Editing a minibinder against a DUF4142 domain-containing protein

The target is a DUF4142 domain-containing protein from Myxococcota.

Target sequence: MATLVEKITAPDVHPQVIEGCMQLIESEVASKGGLSGAAVKAGYKVVKALKPGMIKSAVTKLLPDFATALQPMYEQSGASQAGADSGKKFSDYLVSNQEQAADALLTVTDAKAANASNKTLKKTYDRLRGGAKNHVTAAIPGLARTLGRFA

Starting binder sequence: DDEDEEEEEFRGLGIDELFDALFEFLEENRPEFDKDGGGSGEVFAFILLWMIVLEAKEDGEDDEEIAEILAEILKALKEVFEEAKKQ

Structure prediction before any mutation:
């Protein structure tokens, strides 16, 4: 039985998975209103203008780590044994267990911060981490829809 | 003798100093972010930016290019907030 990483990094689907992640980011940026939305749009526009592809490159490198962190939930959902229904089962399970999914994703970022050699990047992460679970939890439904297309 | 004051605001700052400036900007303006329903979107965006920079540095990307992006983001954020004050 294929792992989540193997399913979403398979050569015949990997570009589509990455494009789906990019569309998710675009949709999240476009949907934000108010001052927070204006700020996020401005920052996103800067990155795209100055270094096209930087975001896509980072997503491509990070996706396997996040998929590996979600593997226990992929198994718990029964998706690995569901055949044609695997994506739907996984997506529904993530939506029903958003905090567990957020915890799994934050394990990846916690590990990267712990291994970072740059002292300020570690301090910045520690300052962001306190409230991060709630914000990551809120992003799980969009992630579930994106990954469910391919899982 | 004449310098472009906008261009110099964050010029020469390293990645560390720019992240510090970005985070301090977020903290100074947290009440304004909170007016938009709790300010959740910008924290998530900063976490993503943090991860993107970390991956770029681990890949050996030029620190000066990364710093330029951060400086332009900070400049753009300040312009957004200055425009919001006019309303």
């Amino acid at each position: 039985m294929a792992t989540l990483v193997e399913k979403i990094t398979a050569p015949d689907v990997h570009p589509q998975v990455i494009e789906g992640c990019m569309q998710l980011i675009e949709s999240e940026v476009a949907s934000k209103g108010g001052l927070s939305g204006a700020a996020v749009k401005a920052g996103y526009k800067v990155v795209k203008a100055l270094k096209p592809g930087m975001i896509k490159s980072a997503v491509t490198k990070l996706l396997p780590d996040f998929a590996t962190a979600l593997q226990p939930m992929y198994e718990q959902s029964g998706a690995s044994q569901a055949g044609a229904d695997s994506g739907k089962k996984f997506s529904d399970y993530l939506v029903s267990n958003q905090e567990q999914a957020a915890d799994a994703l934050l394990t990846v970022t916690d590990a990267k911060a712990a291994n970072a050699s740059n002292k300020t990047l570690k301090k910045t992460y520690d300052r962001l981490r306190g409230g991060a679970k709630n914000h990551v939890t809120a992003a799980i439904p969009g992630l579930a829809r994106t990954l469910g297309r391919f899982a | 003798d004449d310098e472009d004051e906008e261009e110099e605001e964050f010029r020469g700052l390293g990645i560390d100093e720019l992240f510090d400036a970005l985070f301090e900007f977020l903290e100074e303006n947290r009440p304004e972010f909170d007016k938009d329903g709790g300010g959740s979107g910008e924290v998530f965006a900063f976490i993503l930016l943090w991860m993107i920079v970390l991956e770029a540095k681990e890949d050996g990307e030029d620190d000066e290019e990364i710093a330029e992006i951060l400086a332009e983001i900070l400049k753009a954020l300040k312009e957004v907030f200055e425009e919001a004050k006019k309303q």

All structures and outcomes here are computed predictions, with no experiment to confirm them.

The first step applies A45V/A56L/E65F/V80G to the starting binder, our current lead. Binder Ala45 touches target Val40, Ala56 grazes target Met54, Glu65 pairs with target Lys51, and Val80 rests on target Ala38. What this variant does to predicted binding is essentially nothing. Val45, Leu56 and Phe65 pack on the same partners, while Gly80 barely makes contact. Added packing may offset the lost salt bridge.

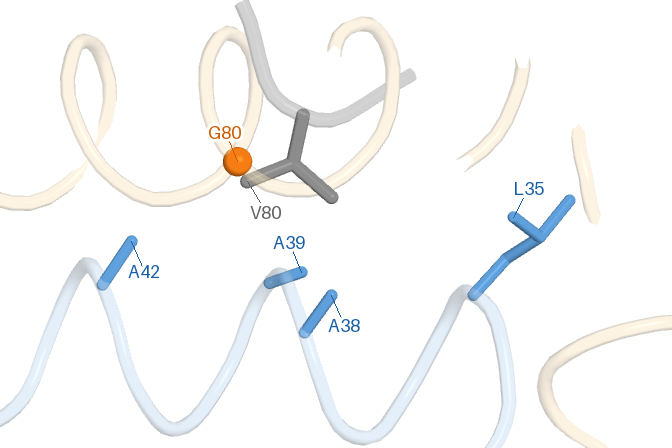
V80G near target Leu35, Ala38, Ala39 and Ala42, with the old side chain gray, the new one orange and target residues blue. These views use one predicted model apiece and draw its polar contacts as dashes; the description keeps to bonds found in a majority of the models.

Next comes S40Y/I47W/F81W/A84V. Binder Ser40 hydrogen-bonds through its backbone to target His135, Ile47 contacts target Leu128 and Ala132, and Phe81 and, lightly, Ala84 meet target Leu35. Predicted binding is impaired. Trp47 reaches a hydrophobic patch including target Phe66, Leu106 and Val136, but Tyr40 loses the backbone bond. Four enlargements together may fit poorly despite the extra contacts.

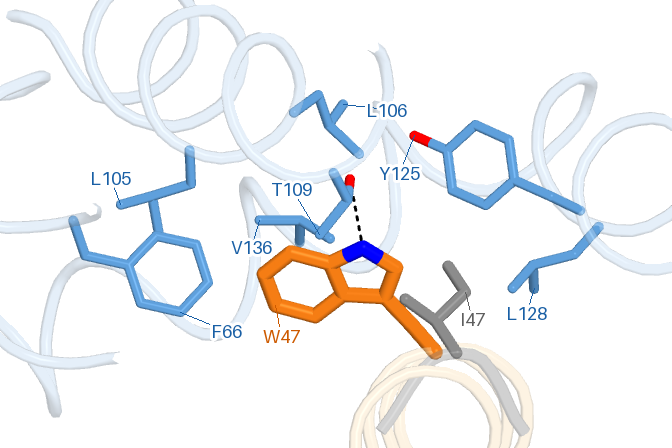
I47W among target Phe66, Leu106, Thr109, Leu128 and Val136.

In F19D/D20N/D36T, binder Phe19 starts against target Leu121, Asp20 brushes target Thr120, and Asp36 hydrogen-bonds to the backbone of target Leu35 and Ser36. Against the current lead, the prediction is worse. Asp19 bonds to target Thr124 but leaves Leu121, Asn20 makes little contact, and Thr36 loses both backbone bonds. Trading a hydrophobic ring for a charge is one plausible cost.

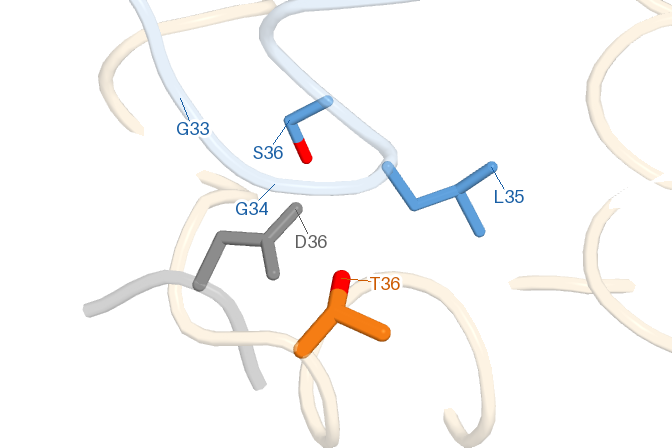
D36T beside target Gly33, Gly34, Leu35 and Ser36.

E32G/D59Q/L77M edits binder Glu32, which skims target Leu35, Asp59, which pairs with target Lys61, and Leu77, which sits on target Ala39. The effect on modelled binding is negligible. Gly32 loses contact, Gln59 gives up the salt bridge, and Met77 still covers target Ala39. That charge pair therefore seems dispensable.

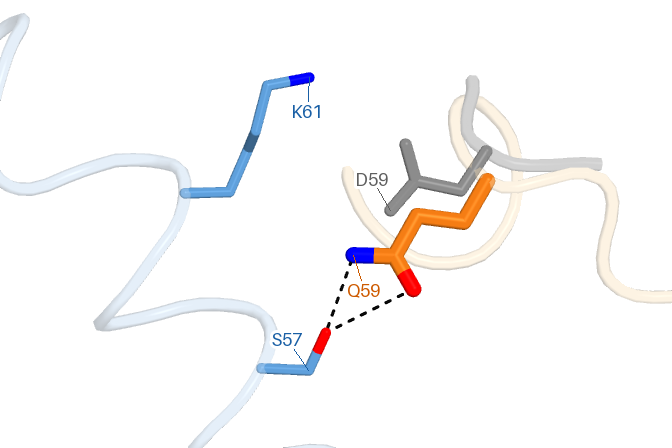
D59Q near target Ser57 and Lys61.

With D16P/E27A/F33Y, the binder changes at Asp16, on target Thr120, at Glu27, paired with target Arg127, and at Phe33, on target Ser36 and Ala39. Binding is expected to weaken. Pro16 adds target Asn118, Ala27 loses the salt bridge, and Tyr33 moves to target Leu35. The lost pairing could matter, as could proline's poor fit in a helix.

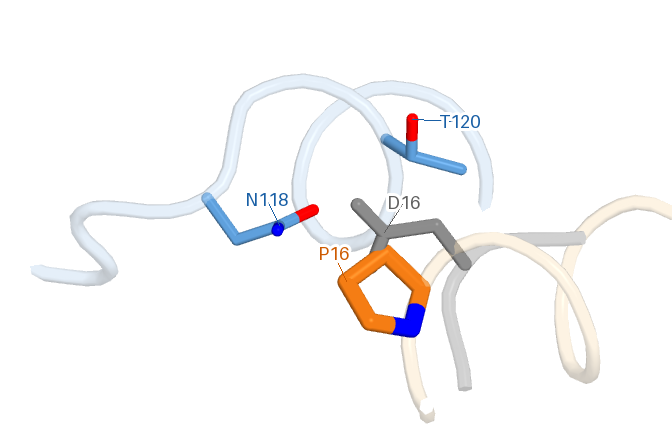
D16P beside target Asn118 and Thr120.

S40G/A45S/E61L/A84R involves binder Ser40 on target His135, Ala45 on target Val40, Glu61 paired with target Lys51, and Ala84 just reaching target Leu35. It is computed to match the current lead. Ser45 and Arg84 pack on the same partners, and Leu61 forfeits its salt bridge. Gly40 keeps the bond to target His135, understandably, since a backbone bond needs no side chain.

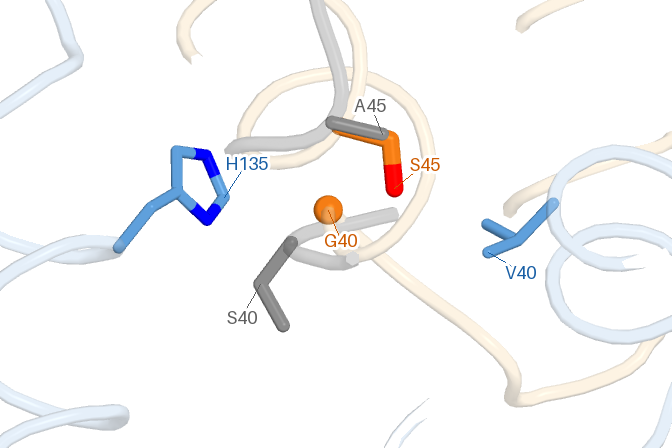
S40G/A45S with target Val40 and His135.

The next step is E27Q/E32V/I69W. Binder Glu27 pairs with target Arg127, Glu32 grazes target Leu35, and Ile69 lies across target Leu50, Lys51 and Met54. The variant reduces predicted binding. Val32 packs on target Leu35, but Gln27 loses contact and Trp69 leaves target Leu50. Both replacements of binder Glu27 have now fared worse, suggesting its charge helps this lead, though neither came alone.

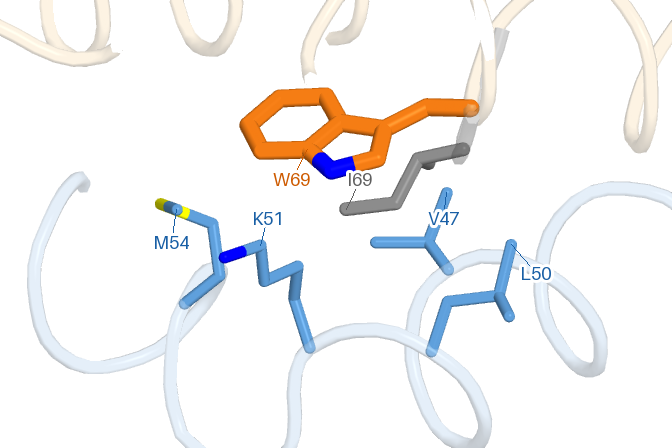
I69W near target Val47, Leu50, Lys51 and Met54.

Now take G39S/G41L/E68N/L77W. Binder Gly39 hardly touches target Ser36 and His135, Gly41 skims target Lys32 and Val40, Glu68 brushes target Leu50, and Leu77 packs on target Ala39. Predicted binding is improved, and this becomes the current lead. Leu41 covers target Ser36, Ala39 and Val40, and Trp77 adds a hydrogen bond to the backbone of target Ala39. Ser39 and Asn68 remain marginal. The new contacts may help, as may replacing two flexible glycines in a helix.

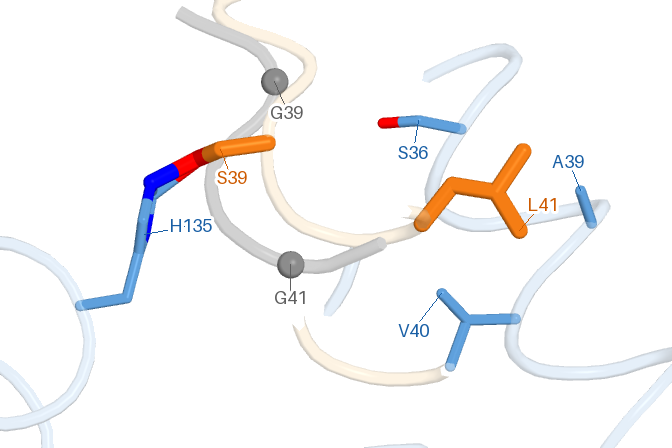
G41L/G39S with target Ser36, Ala39, Val40 and His135, the old binder laid onto the new pose.

G38T/I52W/E65W follows. Binder Gly38 barely meets target Ser36, Ile52 packs on target Met54, and Glu65 pairs with target Lys51. Beside the current lead, the prediction is far worse. Thr38 gains contacts with target Lys32 and Ser36, both tryptophans keep the old partners, and the salt bridge goes. E65F lost that bridge in a tolerated variant, so the contacts do not explain this drop. Crowding or a constrained loop might.

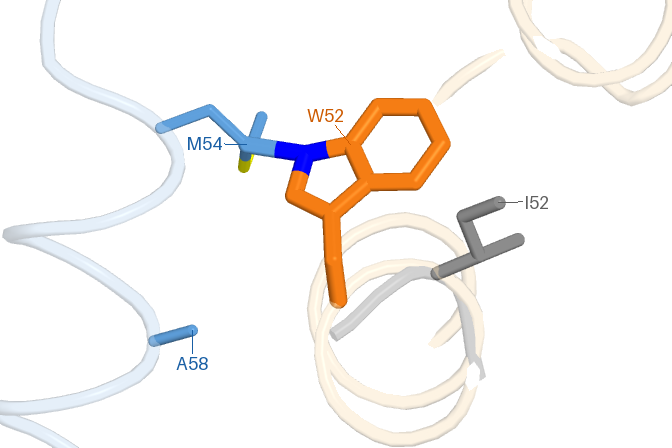
I52W beside target Met54 and Ala58.

L41A/L54F/N68G alters binder Leu41, on target Ser36, Ala39 and Val40, along with Leu54 and Asn68, which graze target Lys112 and Leu50 respectively. Modelled binding hardly changes. Ala41 keeps only target Ser36, Phe54 packs on target Lys112, and Gly68 loses contact. Either leucine's bulk at binder position 41 is inessential or other packing compensates.

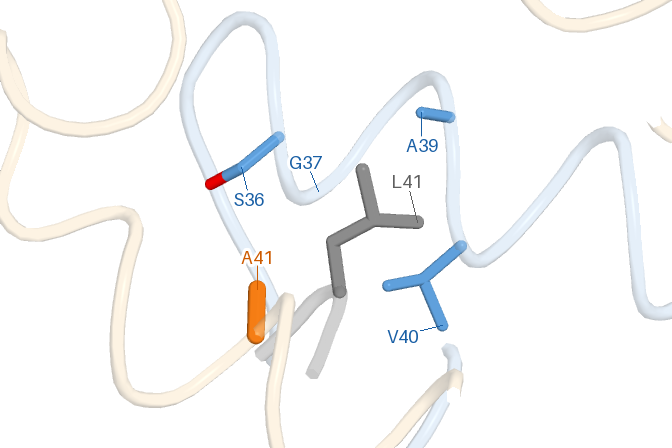
L41A near target Ser36, Gly37, Ala39 and Val40.

Consider D36N/A45D/M51E/I52V. Binder Asp36 now only skims target Gly33 through Ser36, Ala45 has no steady partner, Met51 grazes target Ala58, and Ile52 contacts target Met54. Predicted binding is impaired. Asp45 and Glu51 form salt bridges with target Lys32 and Lys112, Val52 adds target Ile55, and Asn36 stays marginal. The pose shifts, however, and binder Phe23, Val43 and Trp50 lose contacts. Charges probably suit this largely hydrophobic helix face poorly.

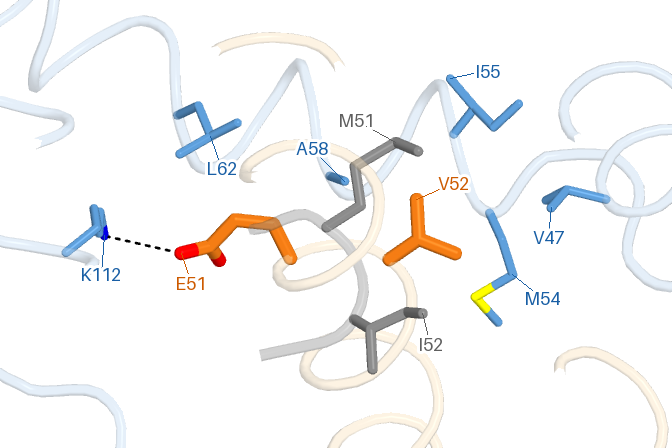
M51E/I52V among target Met54, Ile55, Ala58, Leu62 and Lys112.

In L41M/V43T/I52W, binder Leu41 begins on target Ser36, Ala39 and Val40, Val43 on target His135, and Ile52 on target Met54. The computed result is worse than the current lead. Met41 moves to target Ile25 and Glu28, while Thr43 and Trp52 keep their partners. All three variants replacing binder Ile52 have lost ground, hinting that its shape matters, though other edits always accompanied it.

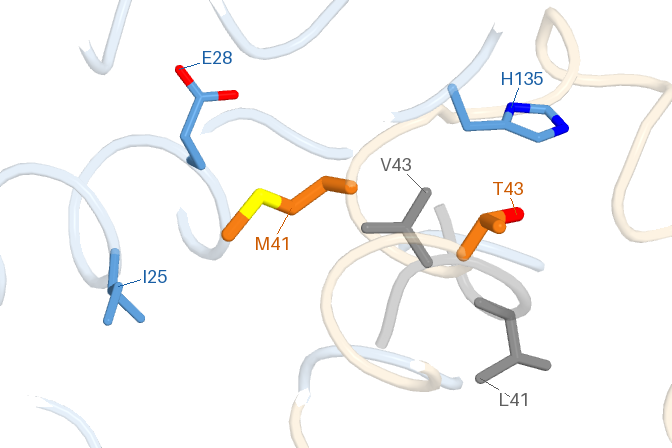
L41M/V43T with target Ile25, Glu28 and His135, the old binder laid onto the new pose.

L41F/M51A/E55Q again replaces binder Leu41, on target Ser36, Ala39 and Val40, together with Met51, grazing target Ala58, and Glu55, grazing target Ala58 and Lys61. It does essentially nothing to predicted binding. Phe41 meets target Glu28 and Val40, Ala51 brushes target Leu62, and Gln55 packs on target Lys61. Binder position 41 appears to accept quite different sizes.

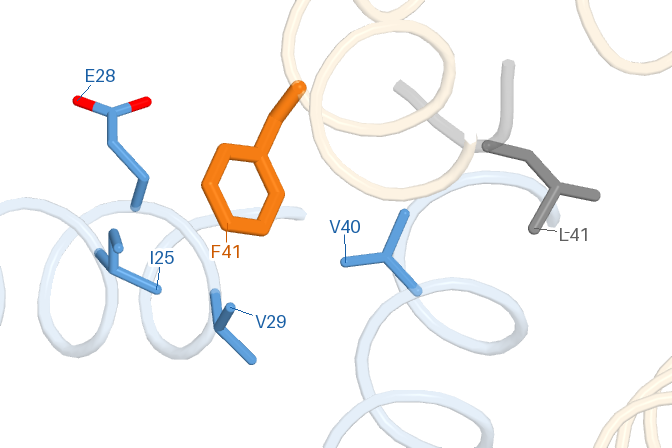
L41F near target Ile25, Glu28, Val29 and Val40, the old binder laid onto the new pose.

Next is D20E/E24D/V43A. Binder Asp20 pairs with target Lys123, Glu24 has no steady contact, and Val43 packs on target His135. Binding is predicted to improve, making this the current lead. Glu20 pairs with both target Lys123 and Arg127, probably thanks to its longer reach. Asp24 stays free and Ala43 keeps its partner. The smaller alanine may also let the helix settle, since binder Phe46 gains target Ala132.

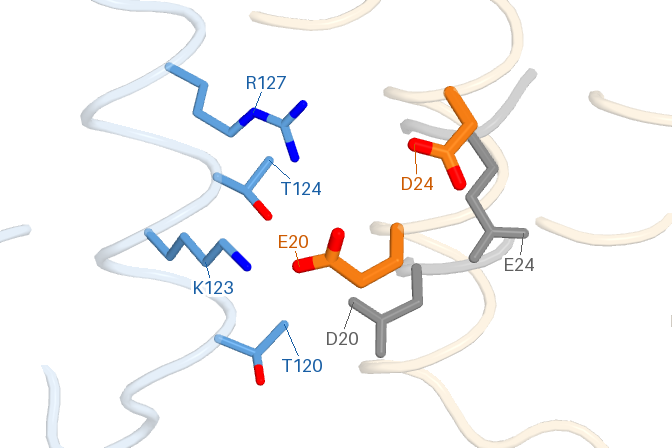
D20E/E24D near target Thr120, Lys123, Thr124 and Arg127.

D16V/S40L/V80L changes binder Asp16, on target Thr120, Ser40, now skimming target Lys32, Ser36 and Val40, and Val80, on target Ala38 and Ala39. It is predicted to fall behind the current lead. Val16 adds target Leu121, Leu40 contacts target His135, and Leu80 adds target Leu35. Yet the pose shifts, and binder Leu41 and Phe44 lose packing around target Ala39, Val40 and Gly43. As with S40Y, bulk at binder position 40 may be unwelcome.

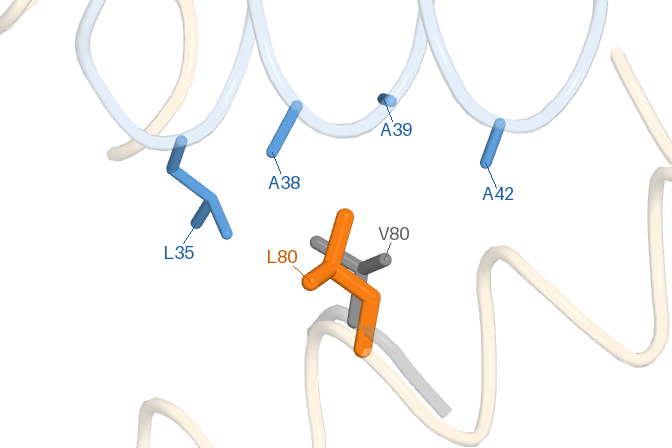
V80L beside target Leu35, Ala38, Ala39 and Ala42.

In A45L/F46W/V53I, binder Ala45 barely reaches target Leu128, Phe46 packs on target Leu106, Tyr125, Leu128 and Ala132, and Val53 grazes target Leu121. The variant improves predicted binding and becomes the current lead. Leu45 and Ile53 now pack on their partners, Trp46 adds target Thr109 and Arg129, and binder Asp24 pairs with target Arg127. Larger hydrophobic side chains likely fill spare room here, though no single edit can take the credit.

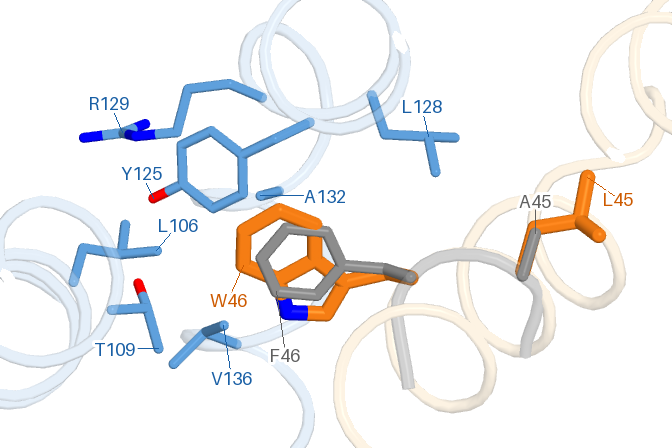
F46W/A45L among target Leu106, Thr109, Tyr125, Leu128, Arg129 and Ala132.

This lead is the best design overall, predicted to bind far better than the start, with a confidently modelled interface. It carries G39S/G41L/E68N/L77W, D20E/E24D/V43A and A45L/F46W/V53I.

Final binder sequence: DDEDEEEEEFRGLGIDELFEALFDFLEENRPEFDKDGGSSLEAFLWILLWMIILEAKEDGEDDEEIANILAEILKAWKEVFEEAKKQ

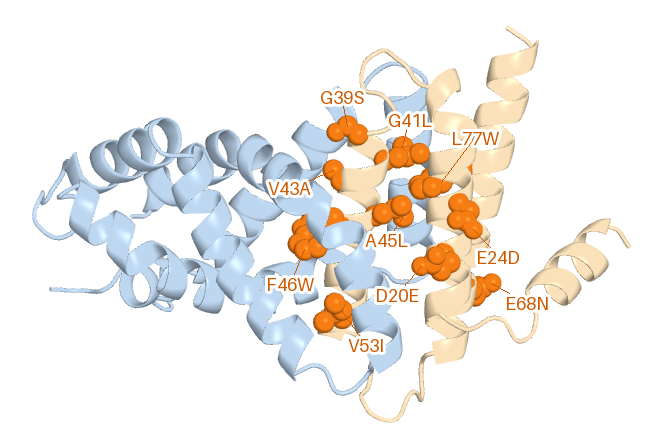
The final complex, with the target pale blue, the binder pale orange and side chains that differ from the start as orange spheres.

The predictions favor a hydrophobic central helix on the binder. Its Leu45, Trp46, Leu49, Trp50 and Ile53 cover the target surface around Thr109, Leu121, Tyr125 and Leu128, while its Phe44, Met51 and Ile52 face target Val40, Val47 and Met54. At the edges, they favor acidic binder residues at 20 and 24 opposite target Arg127, phenylalanine at 19 on target Leu121, a small residue at 43 against target His135, and tryptophan at 77 on target Ala39. Binder position 41 is more permissive.

Since edits always came in groups, the cautions are tentative. The predictions favor keeping binder Asp16, Glu27, Asp36 and Ile52, and avoiding bulk at binder position 40 and charges at 45 and 51. Above all, they favor filling available space without displacing the packing already in place.